The target is a DUF6817 domain-containing protein.

Target sequence: MTALSPATDQAVTLLREFGAESITHPGGTLLTHLQRVQARLATWQARPALQLAGLCHAFYGTDGFPTPLLSLDRRGDLAAVIGAEAEAIVYLYASCDRKATYPALHQANAAFHDRFTGLSHVPELQSRHDFTELTAANELDLAIADSAVHDMWGPQLLALFTRVQKLLSADAWLACRTALAAPTSQPTNHDAGSNKSARKADQR

Starting nanobody, numbered sequentially along the chain: DVQLQASGGGSVQAGGSLRLSCVASQNVFRLFLQGWYRQVPGSQRERVALIFGDMAKAAGSVEGRFTISRDNAKNSIYLQMNNLKPEDSAVYYCRANVGKEYWGQGTQVTVSS

The predicted pose of the binder on its target:
Amino acid sequence: MTALSPATDQAVTLLREFGAESITHPGGTLLTHLQRVQARLATWQARPALQLAGLCHAFYGTDGFPTPLLSLDRRGDLAAVIGAEAEAIVYLYASCDRKATYPALHQANAAFHDRFTGLSHVPELQSRHDFTELTAANELDLAIADSAVHDMWGPQLLALFTRVQKLLSADAWLACRTALAAPTSQPTNHDAGSNKSARKADQR
Amino acid sequence: DVQLQASGGGSVQAGGSLRLSCVASQNVFRLFLQGWYRQVPGSQRERVALIFGDMAKAAGSVEGRFTISRDNAKNSIYLQMNNLKPEDSAVYYCRANVGKEYWGQGTQVTVSS
Repeated sequence: MTALSPATDQAVTLLREFGAESITHPGGTLLTHLQRVQARLATWQARPALQLAGLCHAFYGTDGFPTPLLSLDRRGDLAAVIGAEAEAIVYLYASCDRKATYPALHQANAAFHDRFTGLSHVPELQSRHDFTELTAANELDLAIADSAVHDMWGPQLLALFTRVQKLLSADAWLACRTALAAPTSQPTNHDAGSNKSARKADQR
Repeated sequence: DVQLQASGGGSVQAGGSLRLSCVASQNVFRLFLQGWYRQVPGSQRERVALIFGDMAKAAGSVEGRFTISRDNAKNSIYLQMNNLKPEDSAVYYCRANVGKEYWGQGTQVTVSS
């Protein structure tokens, strides 16, 4: 990343203020995970708002990692840093009740269940694309960071992304197929206490 | 700074059962990836049963016989091992991967034919 936007710099500063650099996470720290997700979305040519949402997707917690960095009554503070469009994507991602939402996500009229409010709604198509693209970027980062995730849950993740393929960019879909295919590399079952990160629970 | 202590190993005849326990010094089993591995001398450690988020899965070699569970109030994970076979004899290690990887010291399981 040789040229970052002012919003990216401010978002990283905010993440550090809320301790993201001190929170352990698969592949290093929460901050480094978030930066890799942003970078992957940039590789997939996501627009700036989606890239910022990738960087900031953990602010309100998620269904798989529910401890937030920022209270929901402070959404305005995040929106002031990354803009309303990016903040809305962060909220949507964080709000997903995954067990209730994932099975029908591929259907245009399927309800999206909001775990914060307990209510359901039908997101607009762009929001469904954004949610699905961010989900792919996040899940791939975690599967790459820990080979046990790839080896044990790769088929289920690939099945999910196959079902929602029409909601993914071509680059995201190619990355999912490539990264989640049946194992073709050497065993990576390491022992002896080396640092490895676990992932957020965004499971089926 | 996180310590994992594995226990519950022992000797058992084929067809028997054992329950392994792993206690963490901190609440690390709510996060990301945790579970059980095993190692026979001269071989690499292999995955036995893991929890990823709220999803538990046993490796194919022990599917249907071993069940992993978690008790967050006790900072513990467990491995229920049923219908044990001599090829299940190994040192069993618990693991927590929360960004930094922590391993227990292991507990020996020996299954006699």

All structures and binding effects here are computed rather than measured, and would take experiments to confirm.

Binder K57, in CDR2, lies against target M152 and W153 and hydrogen-bonds to Q156 and the M152 backbone. Binder E101, in CDR3, grazes target H190, G193 and K196. How does a candidate with K57A and E101F compare with its parent, the starting design?

Result: It is predicted to underperform the parent, which stays. No reliable binding pose emerges. Alanine cannot make lysine's side-chain hydrogen bonds, but either mutation could be responsible.

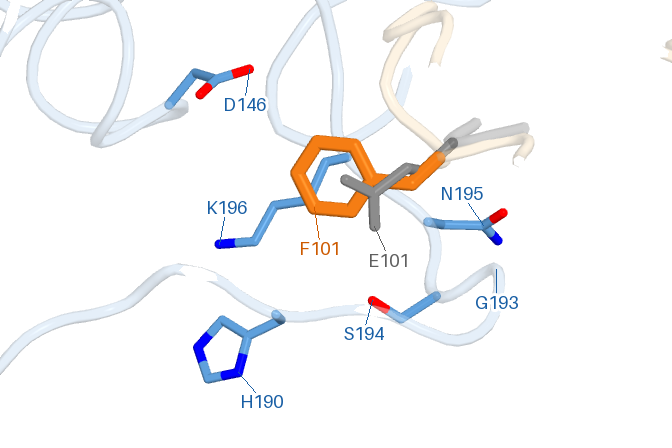
E101F overlaid on the parent's pose near target D146, H190, G193 and K196, with the old side chain gray, the new one orange and target residues blue. Only one of the repeated predictions is pictured each time, with dashes for its possible hydrogen bonds; the discussion ignores those that don't recur across predictions.

Binder A58, in CDR2, brushes target M152, while binder R95, in CDR3, forms a salt bridge with target D146. Could A58H with R95A boost affinity?

Result: No, predicted binding falls sharply, and the parent stays. The complex cannot be modelled with confidence. Histidine's added bulk or the shortening of arginine may matter, but this pair cannot show whether the salt bridge is needed.

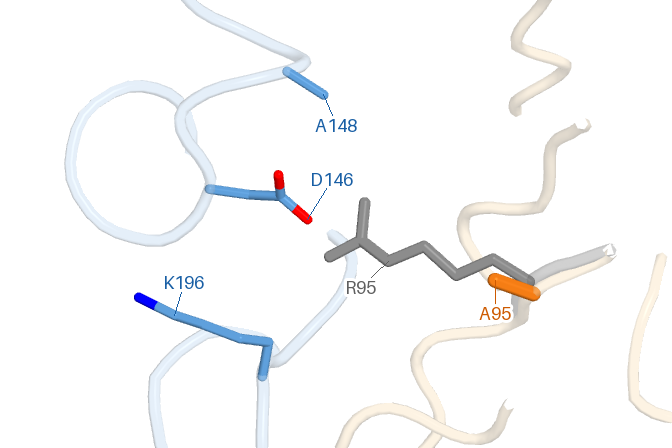
R95A overlaid on the parent's pose near target D146, A148 and K196.

Binder A59, in CDR2, makes only glancing contact with target M152. What verdict would you give A59S?

Result: Neutral; predicted binding is about flat, and the parent is kept. Serine touches M152 just as lightly, so its hydroxyl seems to add little. The pose shifts, and binder K57 loses its hydrogen bond to target Q156.

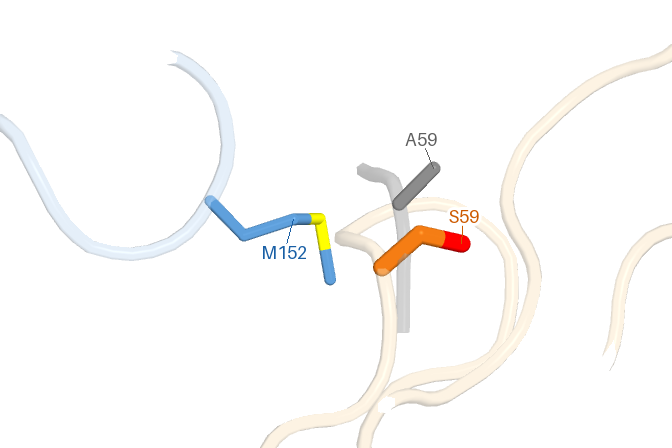
A59S beside target M152.

In CDR1, binder F32 rests against target H25, P26 and F65, and binder L33 against target D146, V149 and W153. Is F32N with L33P worth making?

Result: Probably, yes. A gain in binding is predicted, and this candidate becomes the parent. N32 hydrogen-bonds to the backbone and side chain of target T24, while P33 sits against target P26, D146 and V149. In the shifted pose, binder L31 reaches target H25 and binder L50 reaches target A148 and V149, although binder V98 loses its backbone hydrogen bonds to target T24 and H25. A compact amide may suit the polar T24, and proline may stiffen CDR1, but their contributions cannot be separated.

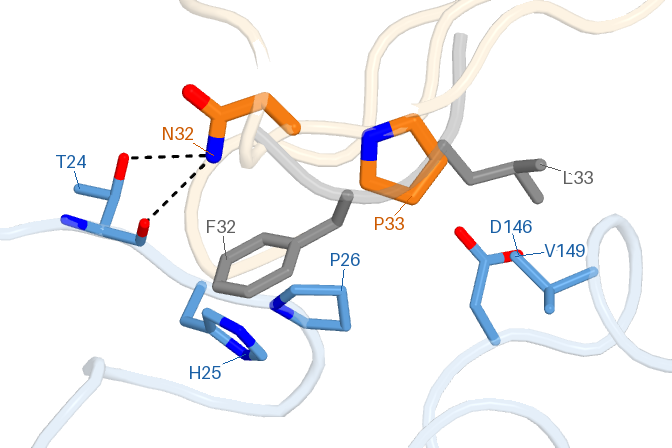
F32N and L33P near target T24, H25, P26, D146 and V149, with the old binder overlaid on the new pose.

Binder R95 still pairs with the negative charge of target D146. How does R95F compare with the parent?

Result: It is expected to roughly match the parent and is not carried forward. Phenylalanine finds no stable target contact. Binder P33 and N97 stop packing against target D146, and binder N32 loses its bond to the target T24 side chain. New contacts, from binder L31 to target I23 and binder D54 to target P66, may compensate. The salt bridge appears dispensable here.

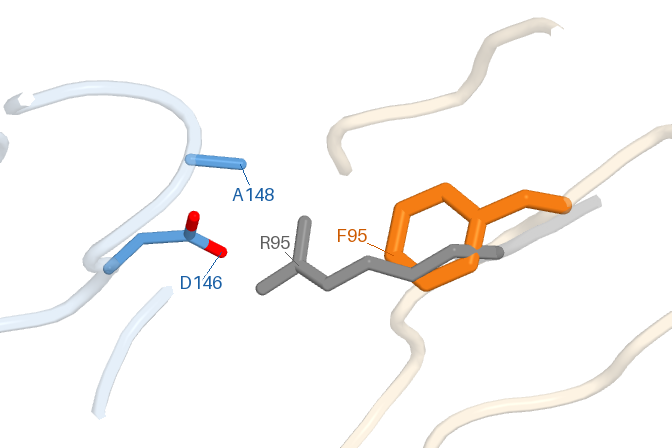
R95F near target D146 and A148.

Binder F52, in CDR2, nestles among target P26, F65, L142, V149 and W153. Could F52D strengthen binding?

Result: No, binding is predicted to weaken greatly, so the parent stays. The nanobody adopts a different pose, where D52 forms a salt bridge with target R40, hydrogen-bonds to W44 and touches A175. Burying a carboxylate in the original hydrophobic patch would probably cost too much, because it must shed water without gaining a charged partner.

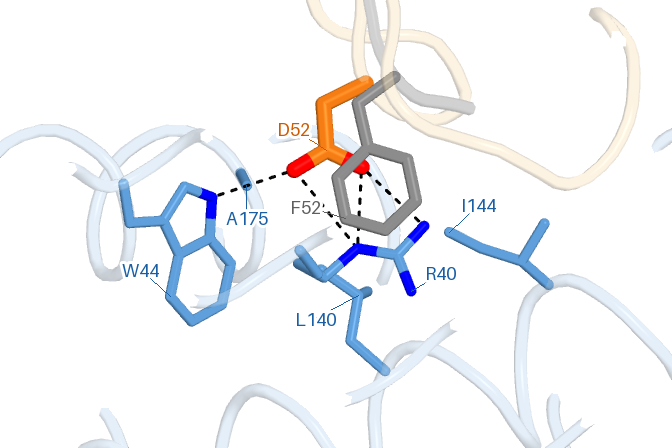
F52D near target R40, W44 and A175, with the old binder overlaid on the new pose.

Binder V98, in CDR3, leans on target T24. What is your verdict on V98S?

Result: Neutral; binding is expected to stay about level, and the parent is unchanged. Serine hydrogen-bonds to T24, but binder N32 loses its bond to that residue's backbone. The gain and loss plausibly cancel.

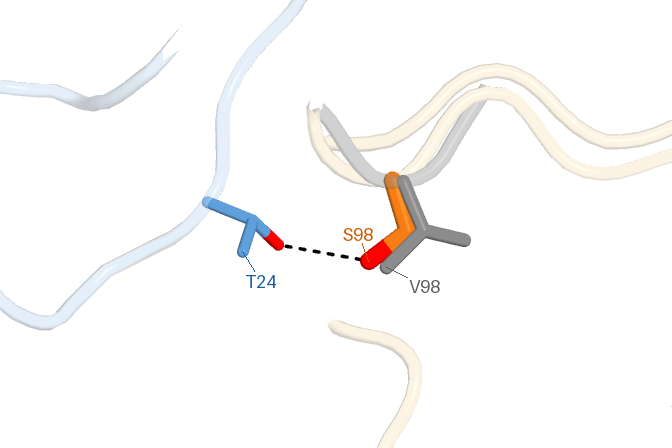
V98S beside target T24.

Binder F52 covers the hydrophobic patch around target V149 and W153, and binder R95 bridges to target D146. Is it worth combining F52I and R95F?

Result: Probably not; binding is predicted to fall steeply, and the parent stays. No dependable pose is found. Since R95F alone is about neutral in this parent, F52I is the likely cause, alone or in combination. Isoleucine is hydrophobic too, but it branches next to the backbone and may lack the reach or shape this patch needs.

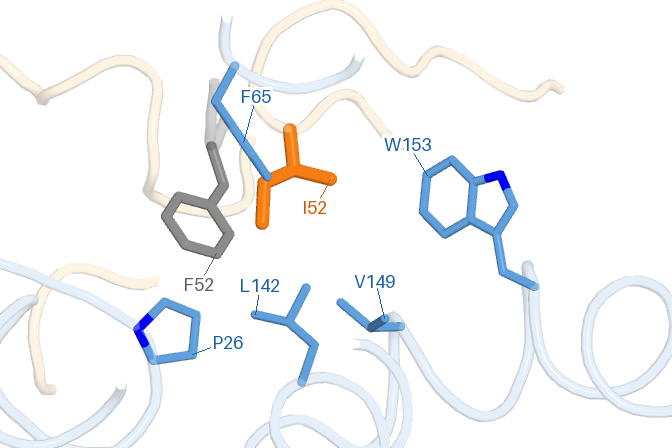
F52I among target P26, F65, L142, V149 and W153.

Binder N32 hydrogen-bonds to target T24, and binder A56, in CDR2, skims target W153. How does N32D with A56V fare against the parent?

Result: It is predicted to underperform by a wide margin and is set aside. Its placement on the target is uncertain. Aspartate's side chain cannot donate a hydrogen bond as asparagine's does, and valine could crowd W153, so either might explain the loss.

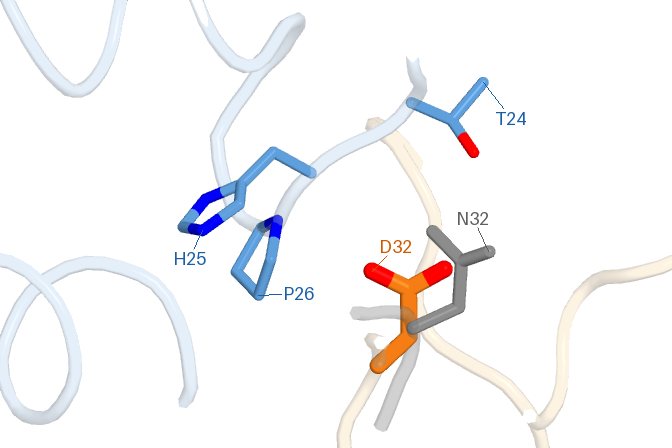
N32D near target T24, H25 and P26.

Binder L31, in CDR1, contacts target H25 and F65, while binder G53, in CDR2, just reaches target G64 and F65. Could L31F with G53L improve affinity?

Result: No, predicted binding falls with this pair, and the parent stays. F31 meets target I23 and F65, and L53 presses on target G64 and F65. As the pose shifts, binder N32 gains a hydrogen bond to the target H25 backbone. However, binder F52 leaves target F65, and hydrogen bonds from binder D54 to target G64 and binder K57 to target Q156 disappear. The added bulk may displace more useful contacts than it creates.

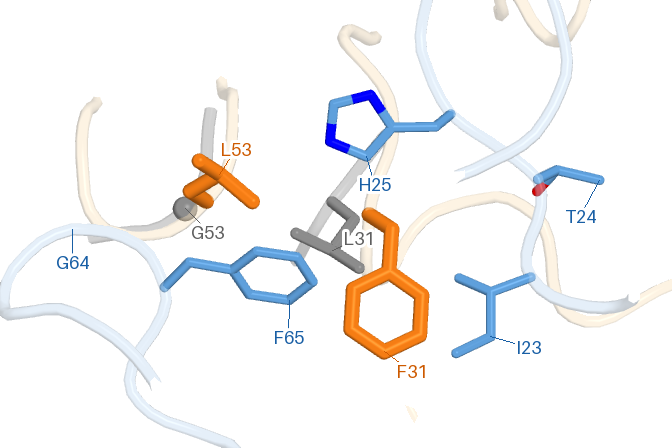
L31F and G53L near target I23, H25, G64 and F65.

Binder I51, in CDR2, has marginal contact with target W153, while binder K57 engages target M152, W153 and Q156. How would you judge I51F with K57N?

Result: Strongly unfavourable; predicted binding drops far below that of the parent, which is kept. No convincing pose emerges. Both candidates that shorten K57 do worse, suggesting that lysine's reach matters, though each carries another mutation that could be to blame.

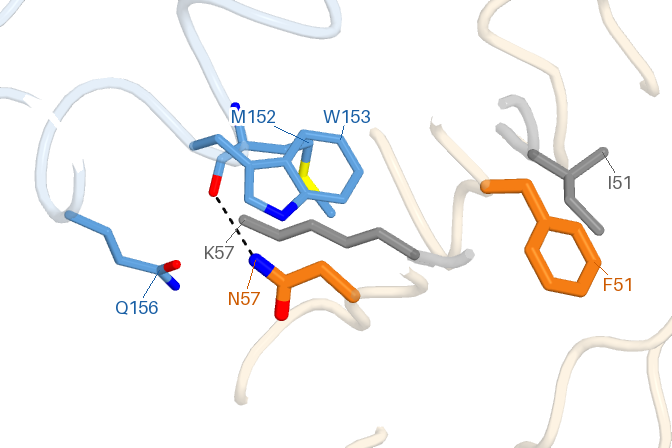
K57N and I51F near target M152, W153 and Q156.

Binder M55, in CDR2, lies against target W153. Is M55R worthwhile?

Result: Probably, yes. Stronger binding is predicted, making this the new parent. Arginine keeps the W153 contact and adds a salt bridge to target E139, apparently outweighing the nearby positive charge of target R98. Its hydrocarbon stem can pack much as methionine does while its tip pairs with the acid. Elsewhere, binder L31 gains target I23, and binder N32 touches target H25 and bonds to its backbone, while binder K57 loses its bond to target Q156.

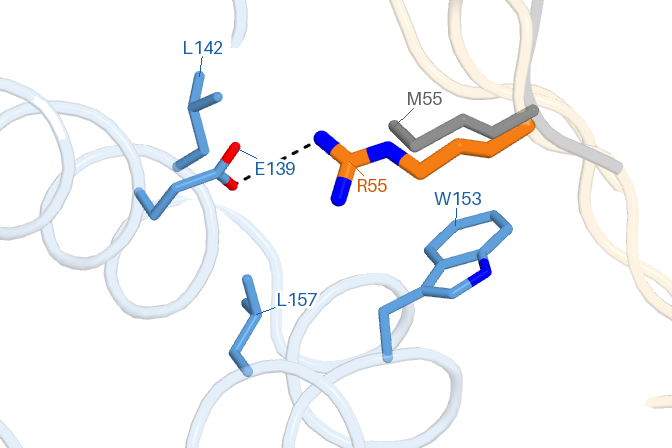
M55R among target E139, L142, W153 and L157.

Binder N32 now sits against target T24 and H25 and hydrogen-bonds to both. How does N32Y measure up to the parent?

Result: It is predicted to bind far less well, so asparagine stays. Y32 keeps the bonds to target T24 and touches T24, H25 and P26, but loses the H25 backbone bond. The pose shifts, and binder L31 parts from target I23 and H25. The large ring may prevent CDR1 from seating closely against this target loop.

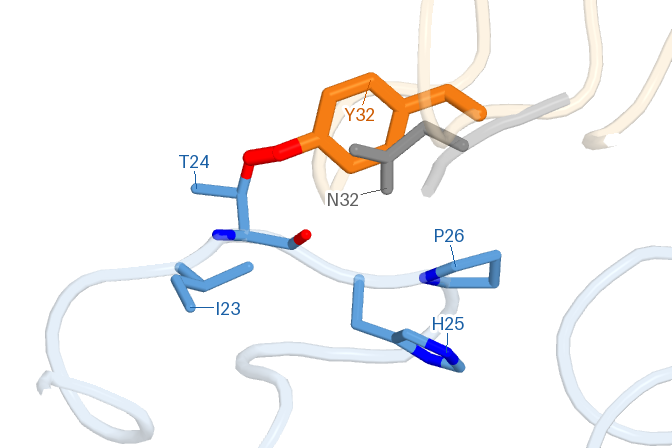
N32Y beside target I23, T24, H25 and P26.

Binder R30, in CDR1, rests on target T67. Could R30S boost binding?

Result: Yes, a boost is predicted, and this candidate becomes the parent. Serine contacts target F65 instead. Binder L31 loses target I23, and binder N32 loses its bonds to the backbone of target T24 and H25. A small, uncharged residue may fit more easily here, but the contacts do not clearly explain the gain.

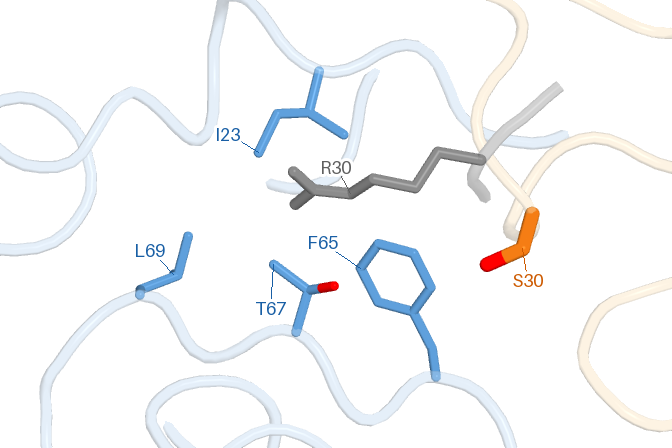
R30S near target I23, F65, T67 and L69.

Binder F52 now contacts target L142, V149 and W153, and binder A59 grazes target M152. What verdict would you give F52M with A59S?

Result: Favourable; predicted binding goes up, and both mutations are kept. M52 holds target V149 and W153 but not L142, while S59 still only brushes target M152. Binder N32 regains its bond to the target T24 backbone, and binder G99 forms a backbone-to-backbone hydrogen bond with target H25. Flexible, unbranched methionine may cover the patch while letting nearby loops settle. A59S alone is about neutral in the starting design, which points toward F52M, though the different parent leaves room for doubt.

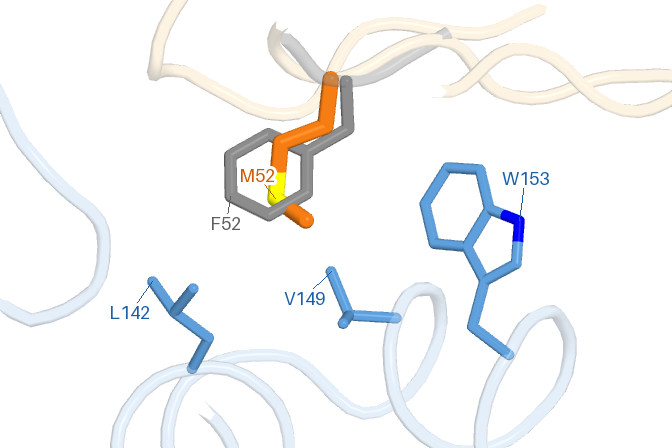
F52M near target L142, V149 and W153.

This candidate is the best overall. It carries R30S, F32N, L33P, F52M, M55R and A59S, and is predicted to bind far better than the starting design, with a confidently modelled interface.

Final sequence: DVQLQASGGGSVQAGGSLRLSCVASQNVFSLNPQGWYRQVPGSQRERVALIMGDRAKASGSVEGRFTISRDNAKNSIYLQMNNLKPEDSAVYYCRANVGKEYWGQGTQVTVSS

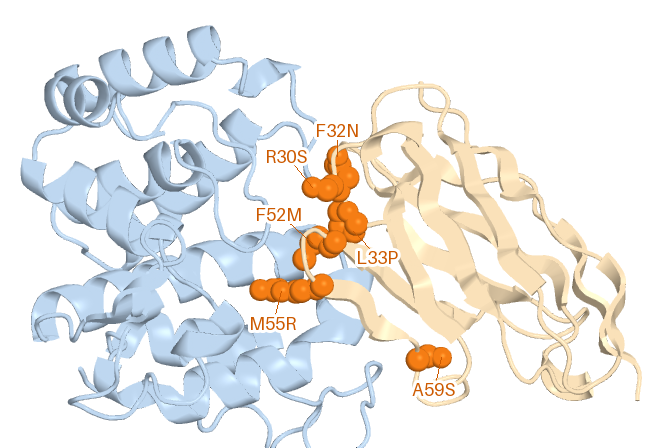
The final complex, with the target pale blue, the binder pale orange and side chains that differ from the start as orange spheres.

The predictions favour a binder that covers target V149, M152 and W153 with nonpolar surface, using L50 and methionine or phenylalanine at binder position 52. Around this patch, they favour long, basic side chains that both pack and make polar contacts: binder R55 with target E139, framework R47 with target D151, and binder K57 with target Q156 and the M152 backbone.

Against the target's I23 to P26 loop and F65, the favoured CDR1 has a small residue at 30, leucine at 31, a compact neutral amide at 32 and proline at 33. Binder R95 and N97 engage target D146, although position 95 tolerates phenylalanine, just as 59 and 98 tolerate serine.

The predictions argue against aspartate, and probably isoleucine, at binder position 52, and against tyrosine at 32. Less firmly, because the evidence comes from paired mutations, they discourage an acid at 32, a shorter side chain at 57, added bulk at 31 and 53 together, and A58H combined with R95A.